# A minibinder for a VOC family protein

The target is a VOC family protein from Actinomycetota.

Target sequence: MELRIVRHTTRFDAACRFYGDVLGWPVTREWPAGDGQGRGRIFGYGDTARVELIEHTRQAEVSGLFLSVEHPDVATLHDTFAAAGVPILRGLADQPWGHRNLAVHDPTGLEVVFFQPL

Starting binder: MSREEAERLARELVERVARGESIETVFTEFDEVFARGDERYFRALAREAEEFLRSSGPDPEIREDMRIVARALRMYGSSESARLVERALDA

Structure prediction before any mutation:
């Protein structure tokens, strides 16, 4: 069983670099453009979570919604983002609920929070 | 955004990096501009960075920060924009 977050984007290649190259998430499915539809790619996180990117001619702004993603070492991830030229929206912080977290925007403007239970 | 706004924001980013401000701090303050994904901004950024590199002999620390700008162009902008800066860095 899968839960998919689906993002239509004008920034397909950039978003794929973020999830595939920077985060190292495996591609679980992809398809070319055809029949009036943009190309697509699905990135897997664990067994059931998926981020699906679909190329589109318009990209809606996103507010009040973000991805919250567990990561085993957010301090190393911070350094990876800094080196890759990904701006840090909110830097490393140890939160009162026992998580170390940070936040960035992916290239489609979607906020992604990475958290590490301490 | 307008062409004039894109050029102004691009120039500001490059000037702050050129005078030695922390690239992490500058990028955090420009995060929303990057997240907008406007190609006009990224093209302007590439041109400002290239001109800075061609017209200056920046010290190694600032050159490394400009490599991070090139990586940001590759991540959020285009390969064409990134290559413009990469070529100036390799000159």
């Amino acid at each position: 069983m899968e839960l998919r977050i689906v993002r239509h984007t004008t920034r397909f290649d950039a978003a794929c670099r973020f999830y595939g190259d920077v985060l190292g998430w495996p591609v679980t499915r992809e398809w070319p453009a055809g029949d009036g539809q943009g190309r697509g790619r699905i990135f897997g996180y664990g067994d059931t979570a998926r981020v699906e990117l679909i190329e589109h001619t318009r990209q809606a702004e996103v507010s009040g919604l973000f991805l919250s993603v567990e990561h085993p070492d957010v301090a190393t991830l911070h350094d990876t983002f800094a080196a890759a030229g990904v701006p840090i929206l909110r830097g490393l912080a140890d939160q009162p609920w026992g998580h170390r977290n940070l936040a960035v925007h992916d290239p489609t403007g979607l906020e992604v929070v990475f958290f590490q239970p301490l | 955004m307008s062409r004039e706004e894109a050029e102004r924001l691009a120039r500001e980013l490059v000037e702050r990096v050129a005078r030695g401000e922390s690239i992490e701090t500058v990028f955090t303050e420009f995060d929303e501009v990057f997240a907008r994904g406007d190609e006009r901004y990224f093209r302007a950024l590439a041109r400002e960075a290239e001109e800075f590199l061609r017209s200056s002999g920046p010290d190694p620390e600032i050159r490394e920060d400009m490599r991070i700008v090139a990586r940001a162009l590759r991540m959020y902008g285009s390969s064409e924009s990134a290559r413009l800066v990469e070529r100036a860095l390799d000159a």

All structures and outcomes here are model predictions, untested by experiment.

## Helices 2 and 4

Step 1 pairs A35D with R71E, and predicted binding deteriorates sharply. In binder helix 2, Asp35 adds a hydrogen bond to the target's His105, which Ala35 only touches. In helix 4, however, Glu71 loses the bond Arg71 donates to the target's Ala83 backbone, a role a carboxylate cannot fill. The binder's Asp31 and Tyr76 also lose contacts. Either substitution could be responsible, and neither is kept.

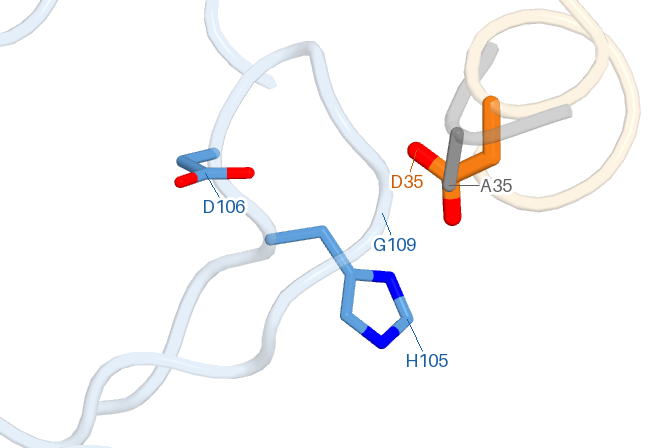
A35D beside the target's His105, Asp106 and Gly109, with the old side chain gray, the new one orange and target residues blue. Dashes in these pictures mark polar contacts in a single prediction; some don't hold up in repeat predictions, and the text doesn't count them.

Step 2 tries F27P and R71K, a variant one would expect to bind far more weakly than the running best. Lys71 preserves arginine's contacts, but Pro27 abandons the target's Gly85 and Pro87, where Phe27 rests. Proline also disrupts helices, making it the likelier culprit. The starting design stays.

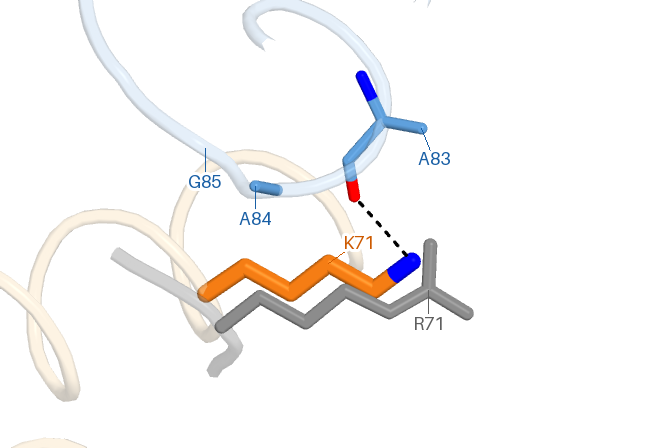
R71K near the target's Ala83, Ala84 and Gly85.

Step 3 makes D31E alone, which, per the model, probably boosts affinity. Like Asp31, Glu31 lies against the target's Pro87, Leu89 and His105 and hydrogen-bonds to the histidine. Its extra methylene apparently supplies useful reach, since it also touches the target's Ile88 and bonds to the His105 backbone. This becomes the running best.

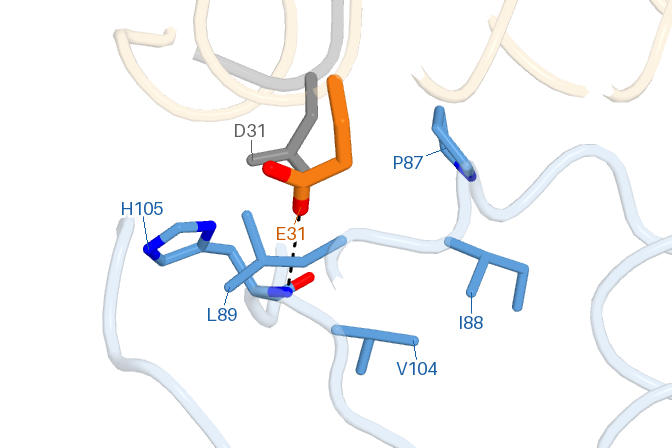
D31E among the target's Pro87, Ile88, Leu89 and His105.

In step 4, carrying T28S and A35L, the binder is predicted to bind better than the running best. Ser28 gives up threonine's hydrogen bond to the target's Ile88 backbone. Leu35 extends beyond alanine's contact with the target's His105 to reach Pro107, and the binder backbone at 34 and 35 now bonds to the target's Arg11. Added nonpolar contact plausibly outweighs the losses, though the substitutions are not separated here. Both carry forward.

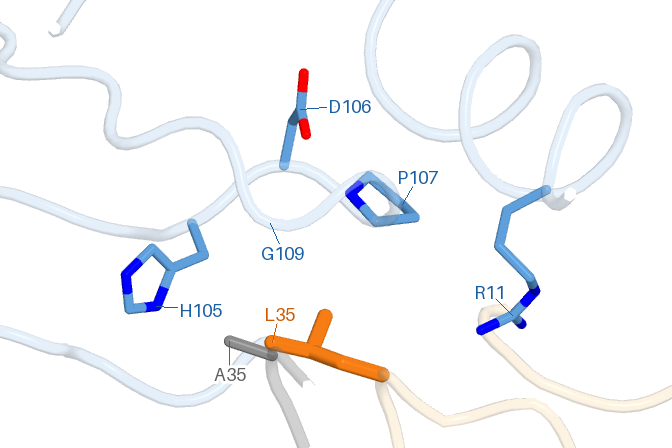
A35L near the target's Arg11, His105 and Pro107.

## The rim near the target's Ala82 and Gly85

Step 5 combines E24Q and R74E, which should leave the modelled interaction about as strong as before. Binder residue 24 merely trades a graze of the target's His78 for one of Ala82. Residue 74 bonds to the target's Arg17 through its backbone, which may explain why reversing its charge is tolerated. The running best is unchanged.

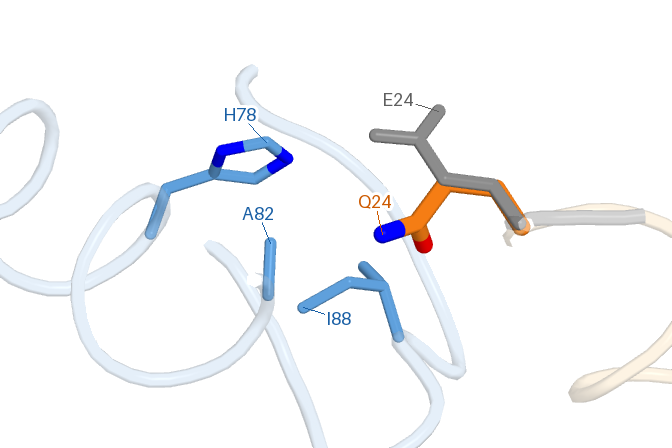
E24Q near the target's His78, Ala82 and Ile88.

In step 6, F27L with I68V produces roughly equivalent predicted binding. Leu27 retains phenylalanine's contact with the target's Gly85 but not Pro87, and the binder's Arg71 loses its bond to the target's Ala83. Val68, like isoleucine, only skims the surface. These contacts seem individually dispensable, but the pair is not adopted.

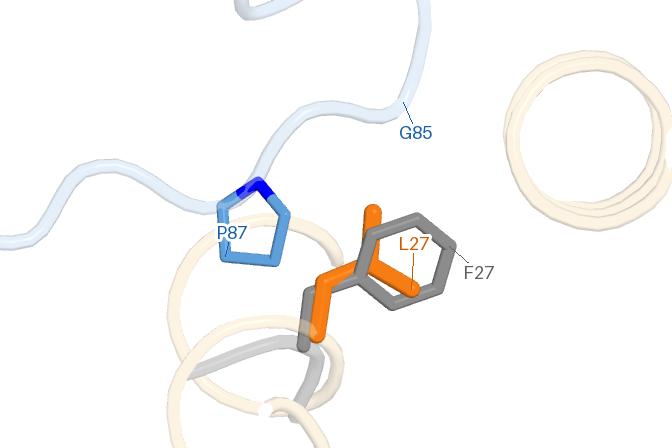
F27L beside the target's Gly85 and Pro87.

## Around the target's Pro87 and Pro107

Step 7 introduces L9E and M75Y, and computed binding deteriorates severely, with no reliable placement of the binder. Met75 had nestled against the target's Arg17, Phe18 and Pro107, where a rigid tyrosine may not fit. Leu9, in helix 1, makes no lasting target contact, but a charge there could unsettle the binder's fold. Both are discarded.

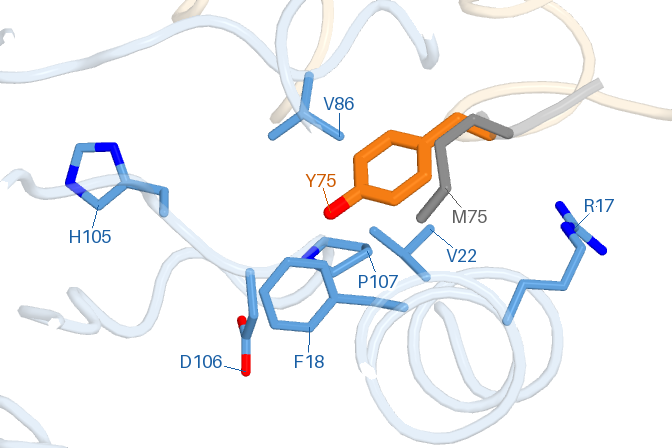
M75Y with the target's Arg17, Phe18, Val22 and Pro107.

Step 8 tests E31R with I68V, and one would expect about the same affinity as the running best. Arg31 loses glutamate's hydrogen bond to the target's His105 but lies along Pro87 and Leu89, while Ser28 gains a bond to the target's Ile88 backbone. Val68 remains peripheral. Position 31 evidently need not be acidic, although Glu31 stays.

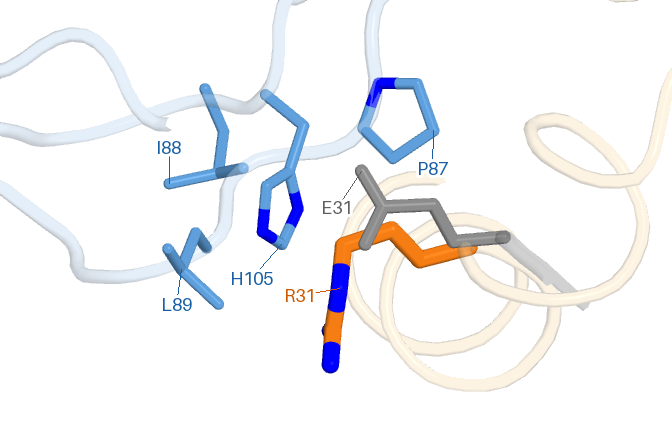
E31R beside the target's Pro87, Leu89 and His105.

Step 9 brings F34I and Y76R, which the model suggests greatly lower affinity. No dependable complex emerges. Both original binder rings lean on the target's Pro87, and Tyr76 also covers Pro107. Aromatic faces suit proline rings, and an arginine at 76 might also be repelled by the target's nearby Arg11. Neither substitution is retained.

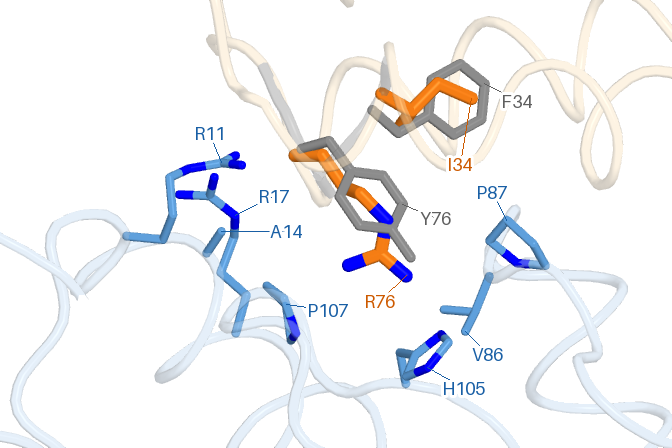
Y76R and F34I, overlaid on the earlier design's pose, near the target's Arg11, Pro87 and Pro107.

With E31D and L35A in step 10, the binder is predicted to bind much worse than the running best. Asp31 still bonds to the target's His105, but Ala35 cannot reach Pro107, and the backbone bonds from binder residues 34 and 35 to the target's Arg11 vanish. A regained salt bridge from the binder's Glu39 to Arg11 and restored hydrogen bonds do not compensate. This rejected variant is simply the start plus T28S, suggesting that the earlier gains owe more to Glu31 and Leu35 than to serine.

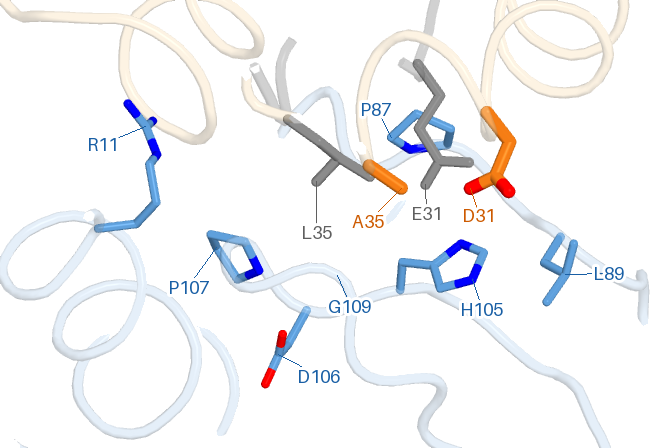
E31D and L35A near the target's Arg11, Pro87, His105 and Pro107.

Step 11 makes Y76Q alone, and it drastically weakens the predicted interaction. The model can no longer place the binder with confidence. Glutamine is neutral, so charge repulsion cannot explain this. Losing the ring against the target's Pro87 and Pro107 fits both this result and step 9. Tyr76 stays.

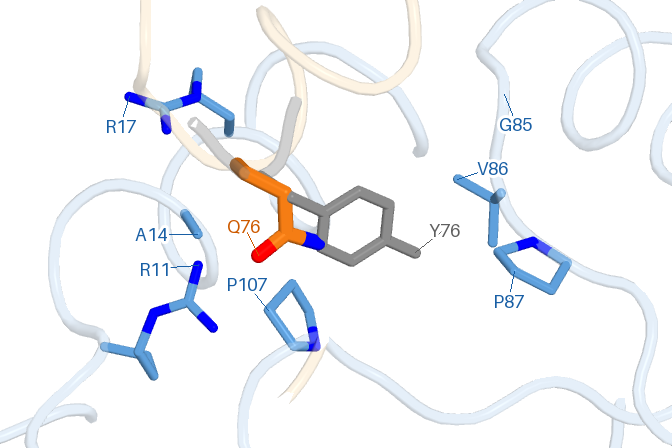
Y76Q, overlaid on the earlier design's pose, near the target's Arg11, Pro87 and Pro107.

## Contacts around the target's Arg11 and Arg17

In step 12, F34W together with M75L produces tighter predicted binding. Leu75 keeps methionine's contacts with the target's Arg17 and Phe18 and exchanges Pro107 for Val22. A compact, branched side chain may suit this nonpolar patch. Trp34 keeps the backbone bond to the target's Arg11 but loses contact with Pro87, as does the binder's Phe27. The contacts do not reveal which substitution helps, and both join the running best.

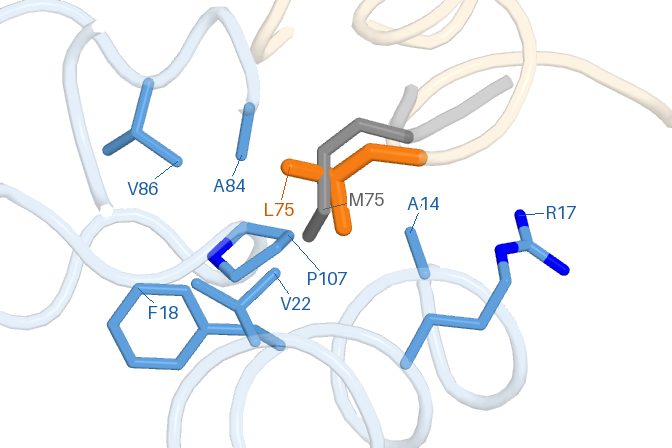
M75L among the target's Arg17, Phe18, Val22 and Pro107.

Step 13 pairs F42Y with L75R, and predicted binding falls steeply, leaving no trustworthy binding geometry. Phe42, in binder helix 3, only brushes the target's Arg11. Arg75 is the stronger suspect, since it would bring positive charge to the target's Phe18 and Val22, right beside Arg17. The pair is dropped.

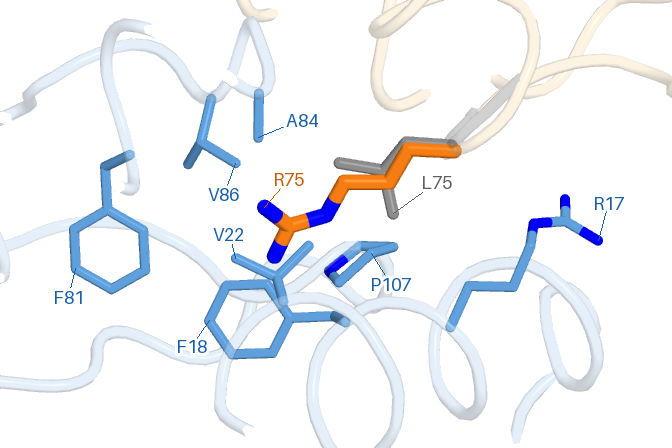
L75R, overlaid on the earlier design's pose, near the target's Arg17, Phe18 and Val22.

Step 14 tries L35I and G77D, a variant expected to bind about as tightly as the running best. Ile35 keeps leucine's contact with the target's Pro107 while trading His105 for Gly109. Asp77, like glycine, bonds to the target's Arg17 through its backbone, and no salt bridge appears. Neither substitution carries forward.

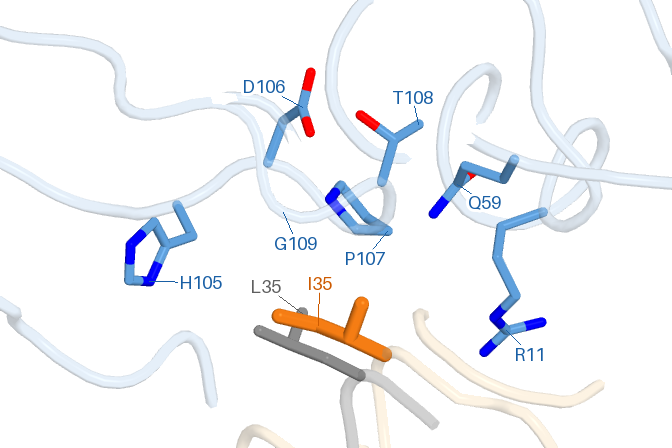
L35I near the target's Arg11, His105, Pro107 and Gly109.

In step 15, E24D and E31N probably leave affinity little changed, according to the model. Asp24 stays marginal, and Asn31 preserves the hydrogen bond to the target's His105 and the contact with Pro87. The binder's Phe27 and Trp34 return to Pro87, perhaps offsetting the shorter side chain, so length at 31 is not essential here. The running best stands.

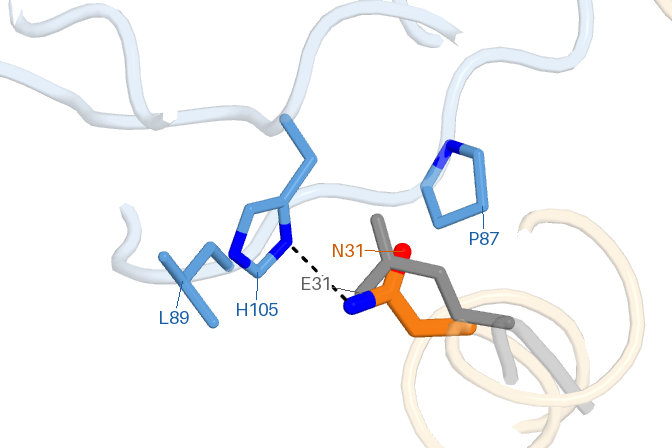
E31N beside the target's Pro87, Leu89 and His105.

Carrying F27M and G77R in step 16, the binder is predicted to bind far worse than the running best. Met27 only grazes the target's Gly85, against which Phe27 sits, and the binder's Arg71 loses contact with the target's Ala84. Arg77 keeps the backbone bond but puts positive charge near the target's Arg17. Since aspartate is tolerated there, repulsion is plausible, though Met27 may share the blame. Both are rejected.

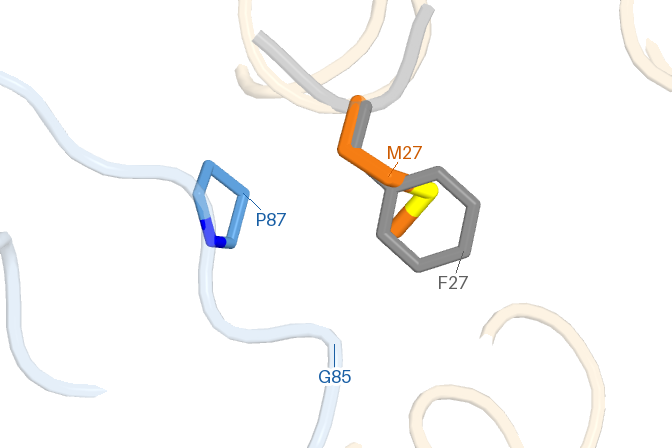
F27M beside the target's Gly85 and Pro87.

## The whole interface

The best design comes from step 12. It carries T28S, D31E, F34W, A35L and M75L, and is predicted to bind far better than the start, with a confidently modelled interface.

Final binder: MSREEAERLARELVERVARGESIETVFSEFEEVWLRGDERYFRALAREAEEFLRSSGPDPEIREDMRIVARALRLYGSSESARLVERALDA

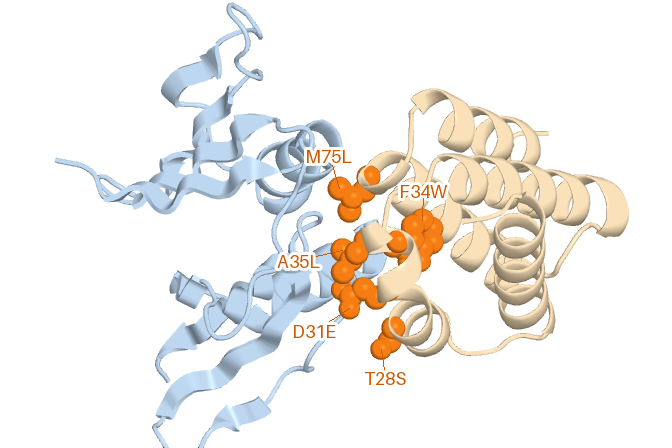
The final complex, with the target pale blue, the binder pale orange and side chains that differ from the start as orange spheres.

The predictions favor nonpolar contact from binder helices 2 and 4, supported by binder backbone bonds to the target's Arg11 and Arg17. In helix 4, they favor Tyr76 against the target's Pro87 and Pro107, leucine at 75 against Phe18 and Val22, and a hydrogen-bond donor such as Arg71 near the Ala83 backbone. In helix 2, they favor phenylalanine or leucine at 27, an aromatic at 34, and leucine or isoleucine at 35 to reach the target's Pro107. Glutamate at 31 suits the target's His105, though other polar residues can serve, and binder positions 24, 68 and 74 look permissive.

The clearest thing to avoid is losing the ring at 76. With less certainty, because they come from paired substitutions, the predictions also disfavor proline or methionine at 27, alanine or aspartate at 35, glutamate at 71, tyrosine at 75, and arginine at 75 or 77 beside the target's Arg17.